# Binding a strand surface on a PASTA domain

A binder for this site faces a mixed chemical problem: exposed nonpolar side chains on β-strands lie among glutamates and loop arginines. Covering the former sheds water, but burying a charge without a partner is costly. The target is a PASTA domain-containing protein from unclassified Acidobacteriota, and the binder is a 79-residue helical miniprotein. All structures and outcomes here are computed predictions, not measurements.

Target sequence: MALTSRVLGVGKAFLLTGAMVATYFLFAAAGMRVALRSQEVSVPDLAGQPVATATATLEVLGLLIRVEPARRIHPSIQAGSVILQEPPPGLTTRQQRTVRVWLSSGHRPNQIPALVGQTERSAQLRVQADSLELLSIAEIRSALYPRSTVLAQEPPPETRSTSVSLLVNRGERTVTYVMPDLIGAGGTEAADILREQAFRVTVVGDHPYPNVPPGIVLRQYPQAGFQISPGEPISLEVSR

Starting binder: DRKELYRRLAELAVENAPGNGEETIDALRFVVMMFRRDGDGDEEDREFVEEIIDRAAPYMSPERQARLEEIREEYRRAA

In silico complex, binder last:
């Protein structure tokens, strides 16, 4: 029993050692075969790409990425996007080689970006991306500028600040009003007030109505409570 | 060129004043402060700021008129 147990143990140890050696040579042979199959690829142009996109592009080509820890301020390339690569784009390298990339740290810290001319939405996204505080949005309504665009910013671009305020164009007002109840009011006074608000008012009818003073609104169009807009016709029928 | 833009924006804000008192105050404060920062600080600039504020005032409640005067005083102090 003891002799048989020792023979089995030595046999198992020998087999284990042999398996380990065989595994080593198998991995060595596999590694050599992979190295011999490496193909040349052209290094793509990664400049301006986010690091995630650059990584995906290199993986498709069988290249590895190494992101260098040094980052540089760049006036036009967003933080986290590639500003420099090695090897340069267009050179040929082998598959499984590493492409070194350097990322932008963005514009100077706490430096206000240029927002004028962008849409309000785009400007707000940019403010958020740069970790800036949006203090206020003031508005103007004009047809002279594109709708929903930033007309001015404070502070100006490249100023050191943690916050920014915007002036945006909302476009011309499409204001609607509620038609007031004018029955029993003075027709001339009501018409004058409505005309001052750019409504087209017609005072019609010259109906004799006993026991009603002249010039009192008897009927109106549109009815009270209806929605109205400047430029729409309004008719007031008055007593004589 | 930039000064002309601010002048134009201030005029647009005043044109919006009827029925938009609060928005007009916000827009005027914005534009006047930019005009202070980027303007020449000469008499022509001061007259324009005074005129714009004076043109906006009739559309404002007494509370908003006080805010307009605050904007005027802020411009004068810095200019």
């Amino acid at each position: 029993m003891a002799l048989t147990s020792r023979v089995l143990g030595v046999g198992k140890a020998f087999l284990l050692t042999g398996a380990m050696v065989a595994t080593y040579f198998l991995f060595a042979a596999a590694g050599m075969r992979v190295a011999l199959r490496s193909q040349e690829v052209s290094v793509p142009d990664l400049a301006g790409q986010p690091v995630a996109t650059a990584t995906a592009t290199l993986e498709v080509l069988g290249l590895l990425i190494r992101v260098e820890p040094a980052r540089r301020i760049h006036p036009s390339i967003q933080a986290g996007s590639v500003i420099l690569q090695e090897p340069p784009p267009g050179l040929t390298t082998r598959q499984q080689r590493t492409v070194r990339v350097w990322l932008s740290s963005g514009h100077r810290p706490n430096q206000i970006p240029a927002l004028v001319g962008q849409t309000e939405r785009s400007a707000q996204l940019r403010v958020q991306a740069d970790s800036l505080e949006l203090l206020s949005i003031a508005e103007i309504r004009s047809a002279l500028y594109p709708r929903s665009t930033v007309l001015a910013q404070e502070p100006p671009p490249e100023t050191r600040s943690t916050s920014v305020s915007l002036l945006v164009n909302r476009g011309e007002r499409t204001v609607t009003y509620v038609m007031p109840d004018l029955i029993g009011a003075g027709g001339t006074e009501a018409a004058d007030i409505l005309r001052e608000q750019a409504f087209r008012v017609t005072v019609v009818g010259d109906h004799p109505y006993p026991n009603v003073p002249p010039g009192i609104v008897l009927r109106q169009y549109p009815q009270a409570g209806f929605q109205i807009s400047p430029g729409e016709p309004i008719s007031l029928e008055v007593s004589r | 060129d930039r000064k002309e833009l601010y002048r134009r924006l201030a005029e647009l804000a005043v044109e919006n004043a009827p029925g938009n008192g609060e928005e007009t105050i916000d827009a005027l404060r914005f534009v006047v402060m930019m005009f202070r920062r980027d303007g020449d600080g000469d008499e022509e600039d001061r007259e324009f700021v005074e005129e714009i504020i004076d043109r906006a005032a009739p559309y404002m409640s007494p509370e908003r008129q006080a805010r307009l005067e605050e904007i005027r005083e802020e411009y004068r102090r810095a200019a």

Each variant is compared with the reference, the best design so far. Swaps always refer to binder residues.

## Helix 1 and the nonpolar patch

The first variant combines Leu9Ile and Ile52Val. Leu9 rests on the target's Ile140, Leu151 and Leu167, while Ile52, in helix 3, has no lasting target contact. The modelled interaction gets weaker, and the binder cannot be placed reliably. Isoleucine branches nearer the backbone than leucine and may fit less well, though either swap could be responsible.

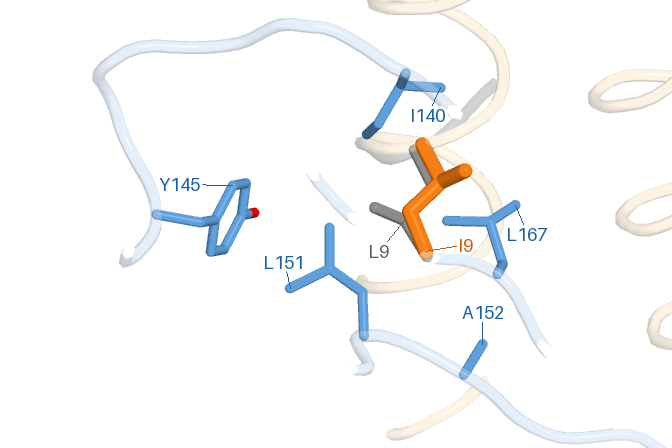
Leu9Ile beside target Ile140, Leu151 and Leu167, with the old side chain gray, the new one orange and target residues blue. Throughout, dashed lines are the polar contacts of just the one model drawn; the text counts only contacts that most of the models share.

Next come Leu9Lys and Ala13His, where Leu9 covers that same patch and Ala13 touches target Ile140. By the model, this variant is far less likely to bind. Its position is uncertain; a charge on a nonpolar surface and a ring in a small space are both plausible costs.

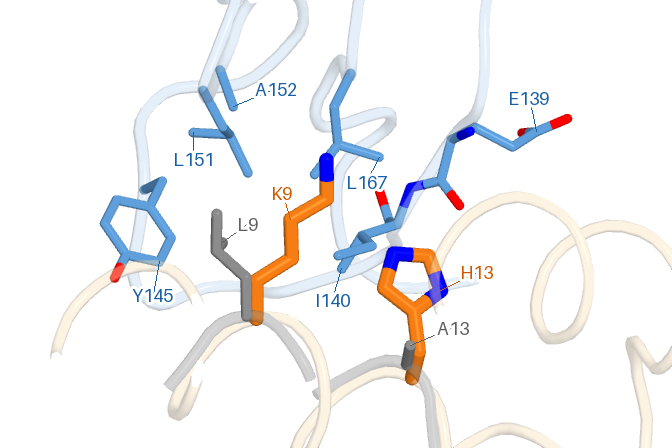
Leu9Lys and Ala13His near target Ile140, Leu151 and Leu167, overlaid on the reference pose.

## Helix 2 and the preceding loop

Phe35Leu changes a helix 2 residue that makes no persistent target contact. The swap is computed to be favorable and enters the reference. Leu35 also stays clear of the target, while the binder's Arg37 gains contact with target Pro156. Any benefit is probably indirect, perhaps through how the helices settle together.

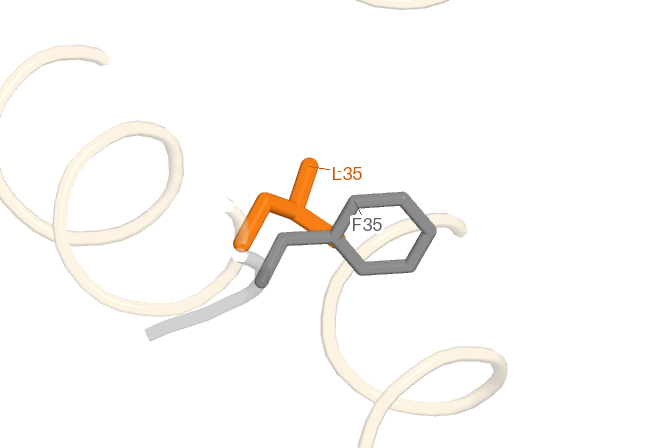
Phe35Leu, with no target residue near enough to draw.

Asn20Asp and Glu23Ile arrive together. Asn20, in the loop, hydrogen-bonds to target Arg173, and Glu23 lies against the like-charged target Glu139. The modelled interaction gets stronger, so both are kept. Asp20 now forms a salt bridge with Arg173, and Ile23 lies along target Glu139 and Arg141. Helix 1 also gains contacts with target Ile140 and Leu144. Adding an attraction and removing a repulsion could each help, but their shares are unknown.

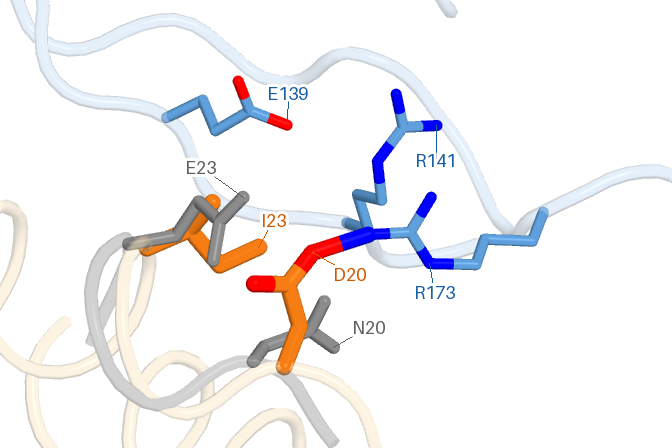
Asn20Asp and Glu23Ile with target Glu139, Arg141 and Arg173.

Asp20Glu lengthens the acid paired with Arg173, and Ala27Gly removes a methyl that grazes target Ala138, Glu139, Ile140 and Leu167. The pair is computed to be strongly unfavorable. No dependable binding arrangement emerges. The longer acid may misalign the salt bridge, or glycine may loosen helix 2.

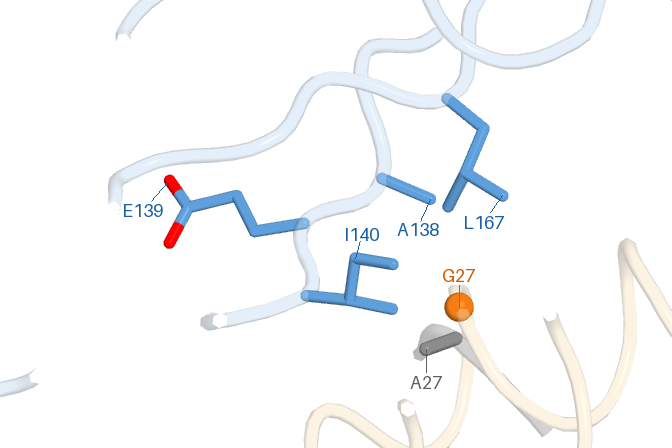
Ala27Gly near target Ala138, Glu139, Ile140 and Leu167.

## Both helices against the strands

The following variant carries Asn16Asp and Phe30Val. Asn16 lies against target Arg141 and hydrogen-bonds to its backbone; Phe30 spreads over target Ala152 to Glu154 and Ser165 to Leu167. The modelled interaction gets much weaker, with no trustworthy placement. Aspartate lacks asparagine's hydrogen-bond donor, and valine covers much less surface than a ring, so either could explain the loss.

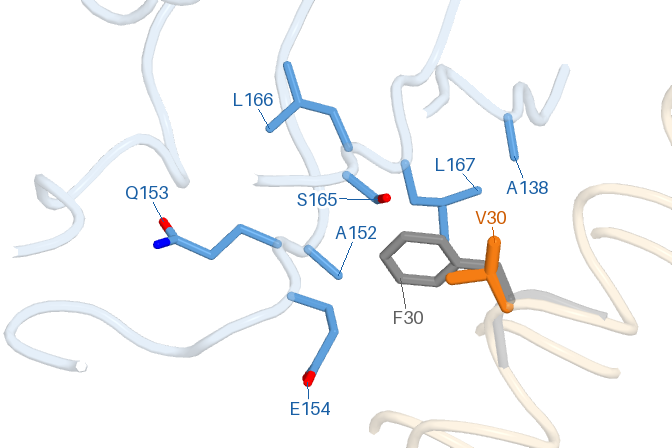
Phe30Val near target Ala152 to Glu154 and Ser165 to Leu167, superimposed on the reference pose.

Leu5Phe and Leu9Phe put aromatic rings on successive turns of helix 1. Leu5 skims target Tyr145 and Leu151, and Leu9 now contacts both, along with Ile140 and Leu167. Binding becomes far less likely, by the model. The arrangement of the complex is unclear, although crowding is a reasonable guess.

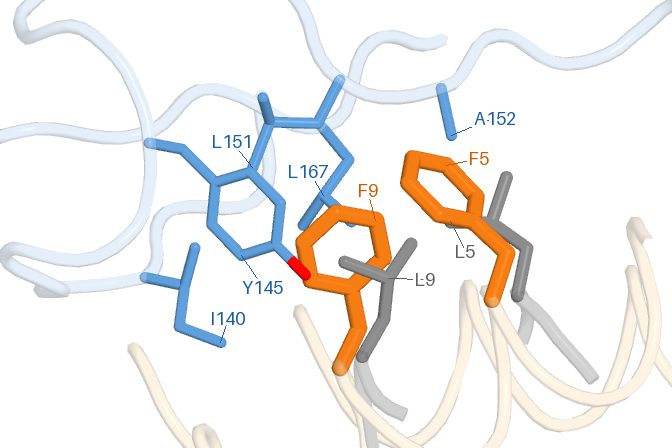
Leu5Phe and Leu9Phe near target Ile140, Tyr145, Leu151 and Leu167.

Leu5Met alters that same marginal contact, and Met34Val shortens a helix 2 side chain resting on target Glu154. The modelled interaction is about unchanged, and the reference stays. Met5 makes no regular contact, Val34 still meets Glu154, and the binder's Tyr6 reaches target Ala152. Neither original side chain appears essential, unless opposing effects cancel.

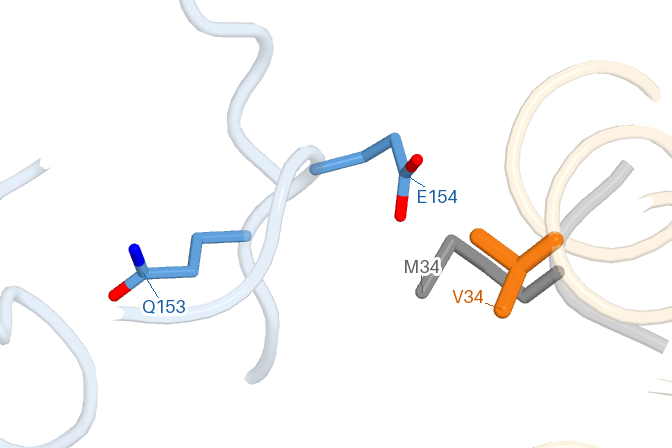
Met34Val beside target Gln153 and Glu154.

Leu9Phe now appears alone, replacing the leucine on target Ile140, Tyr145, Leu151 and Leu167. The computed effect is roughly neutral, so it is not adopted. Phe9 keeps these partners, while the binder's Leu12 loses target Leu144 and its Ala13 loses Ile140. The patch seems to accept a ring, which suggests that the double-phenylalanine variant suffers from Phe5 or from the combination.

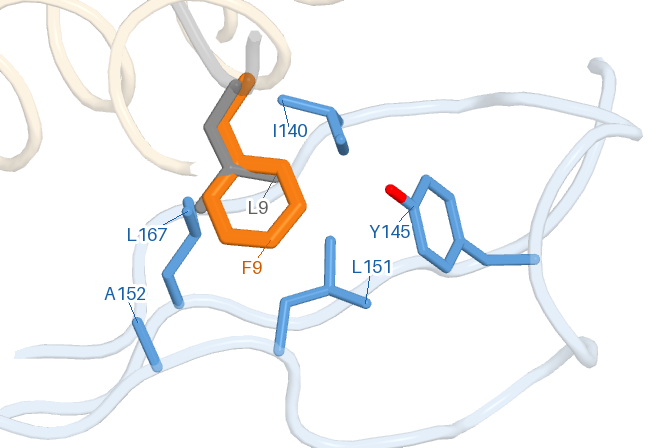
Leu9Phe with target Ile140, Tyr145, Leu151 and Leu167.

## The polar borders

Asn16Ile replaces the amide that hydrogen-bonds to the backbone of target Arg141. This single swap is computed to be highly unfavorable. The model finds no convincing placement. Isoleucine's side chain cannot hydrogen-bond, so the backbone probably loses its partner. Together with the Asp16 variant, this suggests a need for the amide itself.

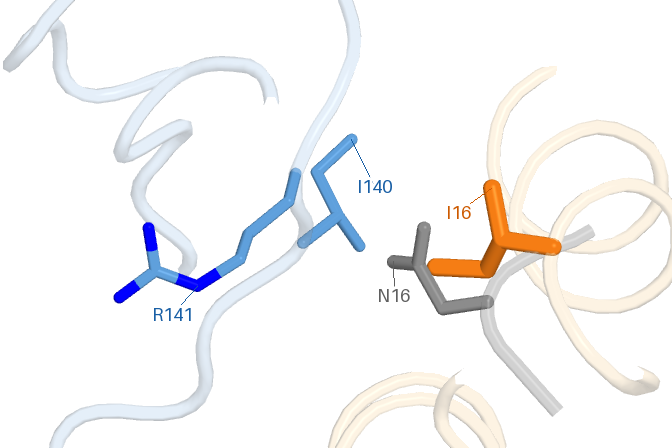
Asn16Ile beside target Ile140 and Arg141.

Asp20Met removes the charge facing target Arg173, while Phe30Thr replaces the ring lying across the strands around target Ala152 and Leu167. The model rates binding as much less likely and leaves the binder's position unresolved. Losing the salt bridge, the broad nonpolar cover or both could account for this.

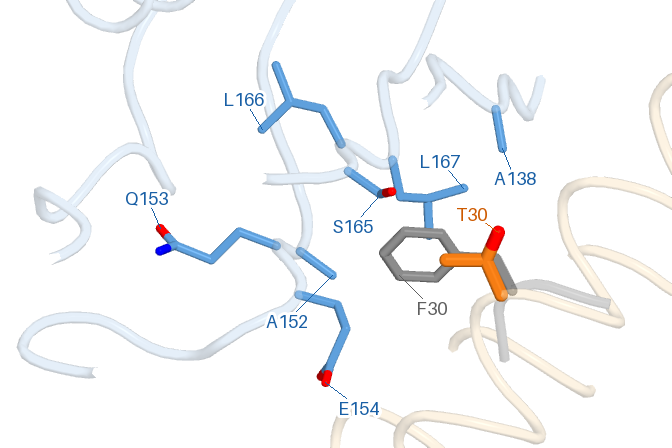
Phe30Thr near target Ala152 to Glu154 and Ser165 to Leu167.

Met34Ala trims the side chain on target Glu154 to a methyl. The modelled interaction strengthens, and this variant becomes the reference. Ala34 still touches Glu154, the binder's Tyr6 now hydrogen-bonds to that glutamate, and its Arg2 reaches target Pro156. Meanwhile, binder Asp38 comes near the like-charged Glu154, and Leu12 loses target Ser142. Alanine may open room for polar partners that the bulkier methionine and valine do not allow.

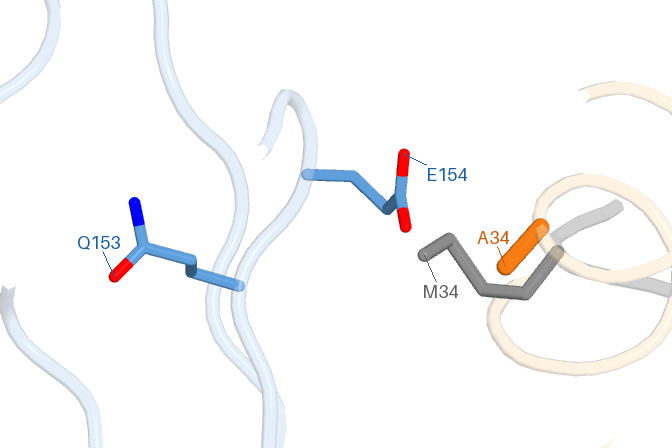
Met34Ala beside target Gln153 and Glu154.

Leu5Phe returns with Asp20Ser. In this reference, Leu5 just brushes target Leu151, and Asp20 is paired with Arg173. The modelled interaction gets far weaker. Phe5 lies against target Tyr145 and Leu151, Ser20 hydrogen-bonds to Arg173, and Leu12 regains Ser142. However, the binder's Arg2, Tyr6 and Leu9 lose target Pro156, Glu154 and Leu167, respectively. The ring may displace helix 1, and a neutral hydroxyl may be a poor substitute for the acid.

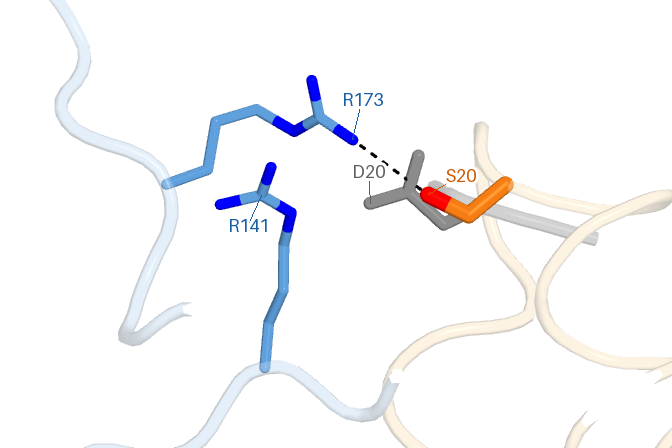
Asp20Ser with target Arg141 and Arg173.

## Helix 3

Glu44Asp shortens an acid that has no sustained contact with the target. Predicted binding hardly changes, and the reference keeps Glu44. Asp44 makes no lasting contact either, as expected for a conservative swap away from the interface.

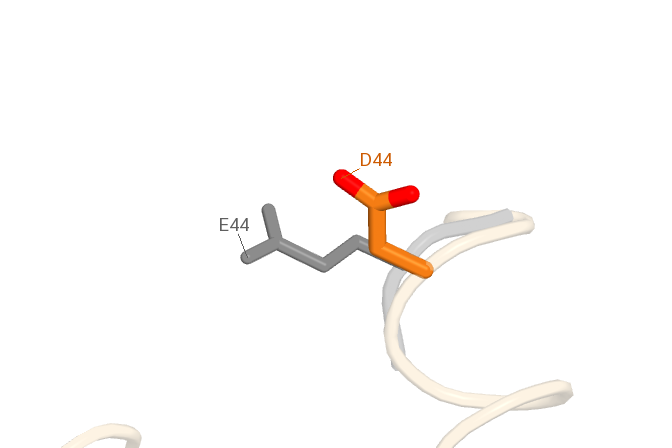
Glu44Asp, with no target residue within drawing range.

## Around Ile140

Leu12Arg and Ala27His change a leucine lying on target Ile140 and Tyr145 and an alanine lightly touching target Ala138 to Ile140 and Leu167. Together they are computed to be very unfavorable. No reliable complex results. Arginine may bring charge onto nonpolar surface, and histidine may be too large for the gap.

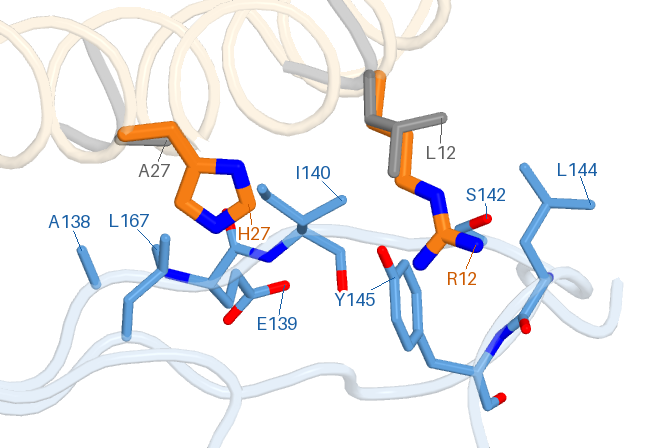
Leu12Arg and Ala27His near target Ala138 to Ile140, Tyr145 and Leu167, laid onto the reference pose.

## What the target asks of a binder

The best design carries Asn20Asp, Glu23Ile, Met34Ala and Phe35Leu. Its interface is confidently modelled, and it is predicted to bind far better than the start.

Final binder: DRKELYRRLAELAVENAPGDGEITIDALRFVVMALRRDGDGDEEDREFVEEIIDRAAPYMSPERQARLEEIREEYRRAA

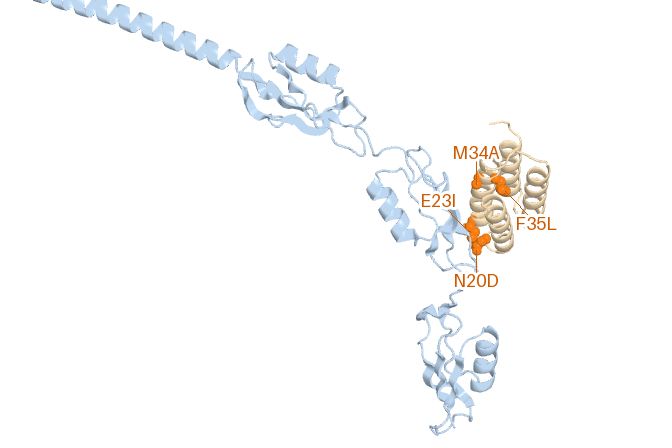
The final complex, with the target pale blue, the binder pale orange and side chains that differ from the start as orange spheres.

The predictions favor nonpolar cover over target Ile140, Tyr145, Leu151 and Leu167, supplied by binder Leu9, Leu12 and Ala13, with phenylalanine tolerated at position 9. Binder Phe30 provides a broad ring across the adjoining strands.

At the borders, they favor binder Asn16 for the backbone of target Arg141, Asp20 for Arg173, and uncharged Ile23 beside Glu139. A small Ala34 suits target Glu154, which pairs with binder Arg2, Tyr6 and Arg37. Leu35 appears to help indirectly.

The clearest thing to avoid is a nonpolar replacement for Asn16. Paired swaps also caution, less decisively, against charge at binder positions 9 or 12, rings at 5, 13 or 27, glycine at 27, shrinking Phe30 and replacing Asp20.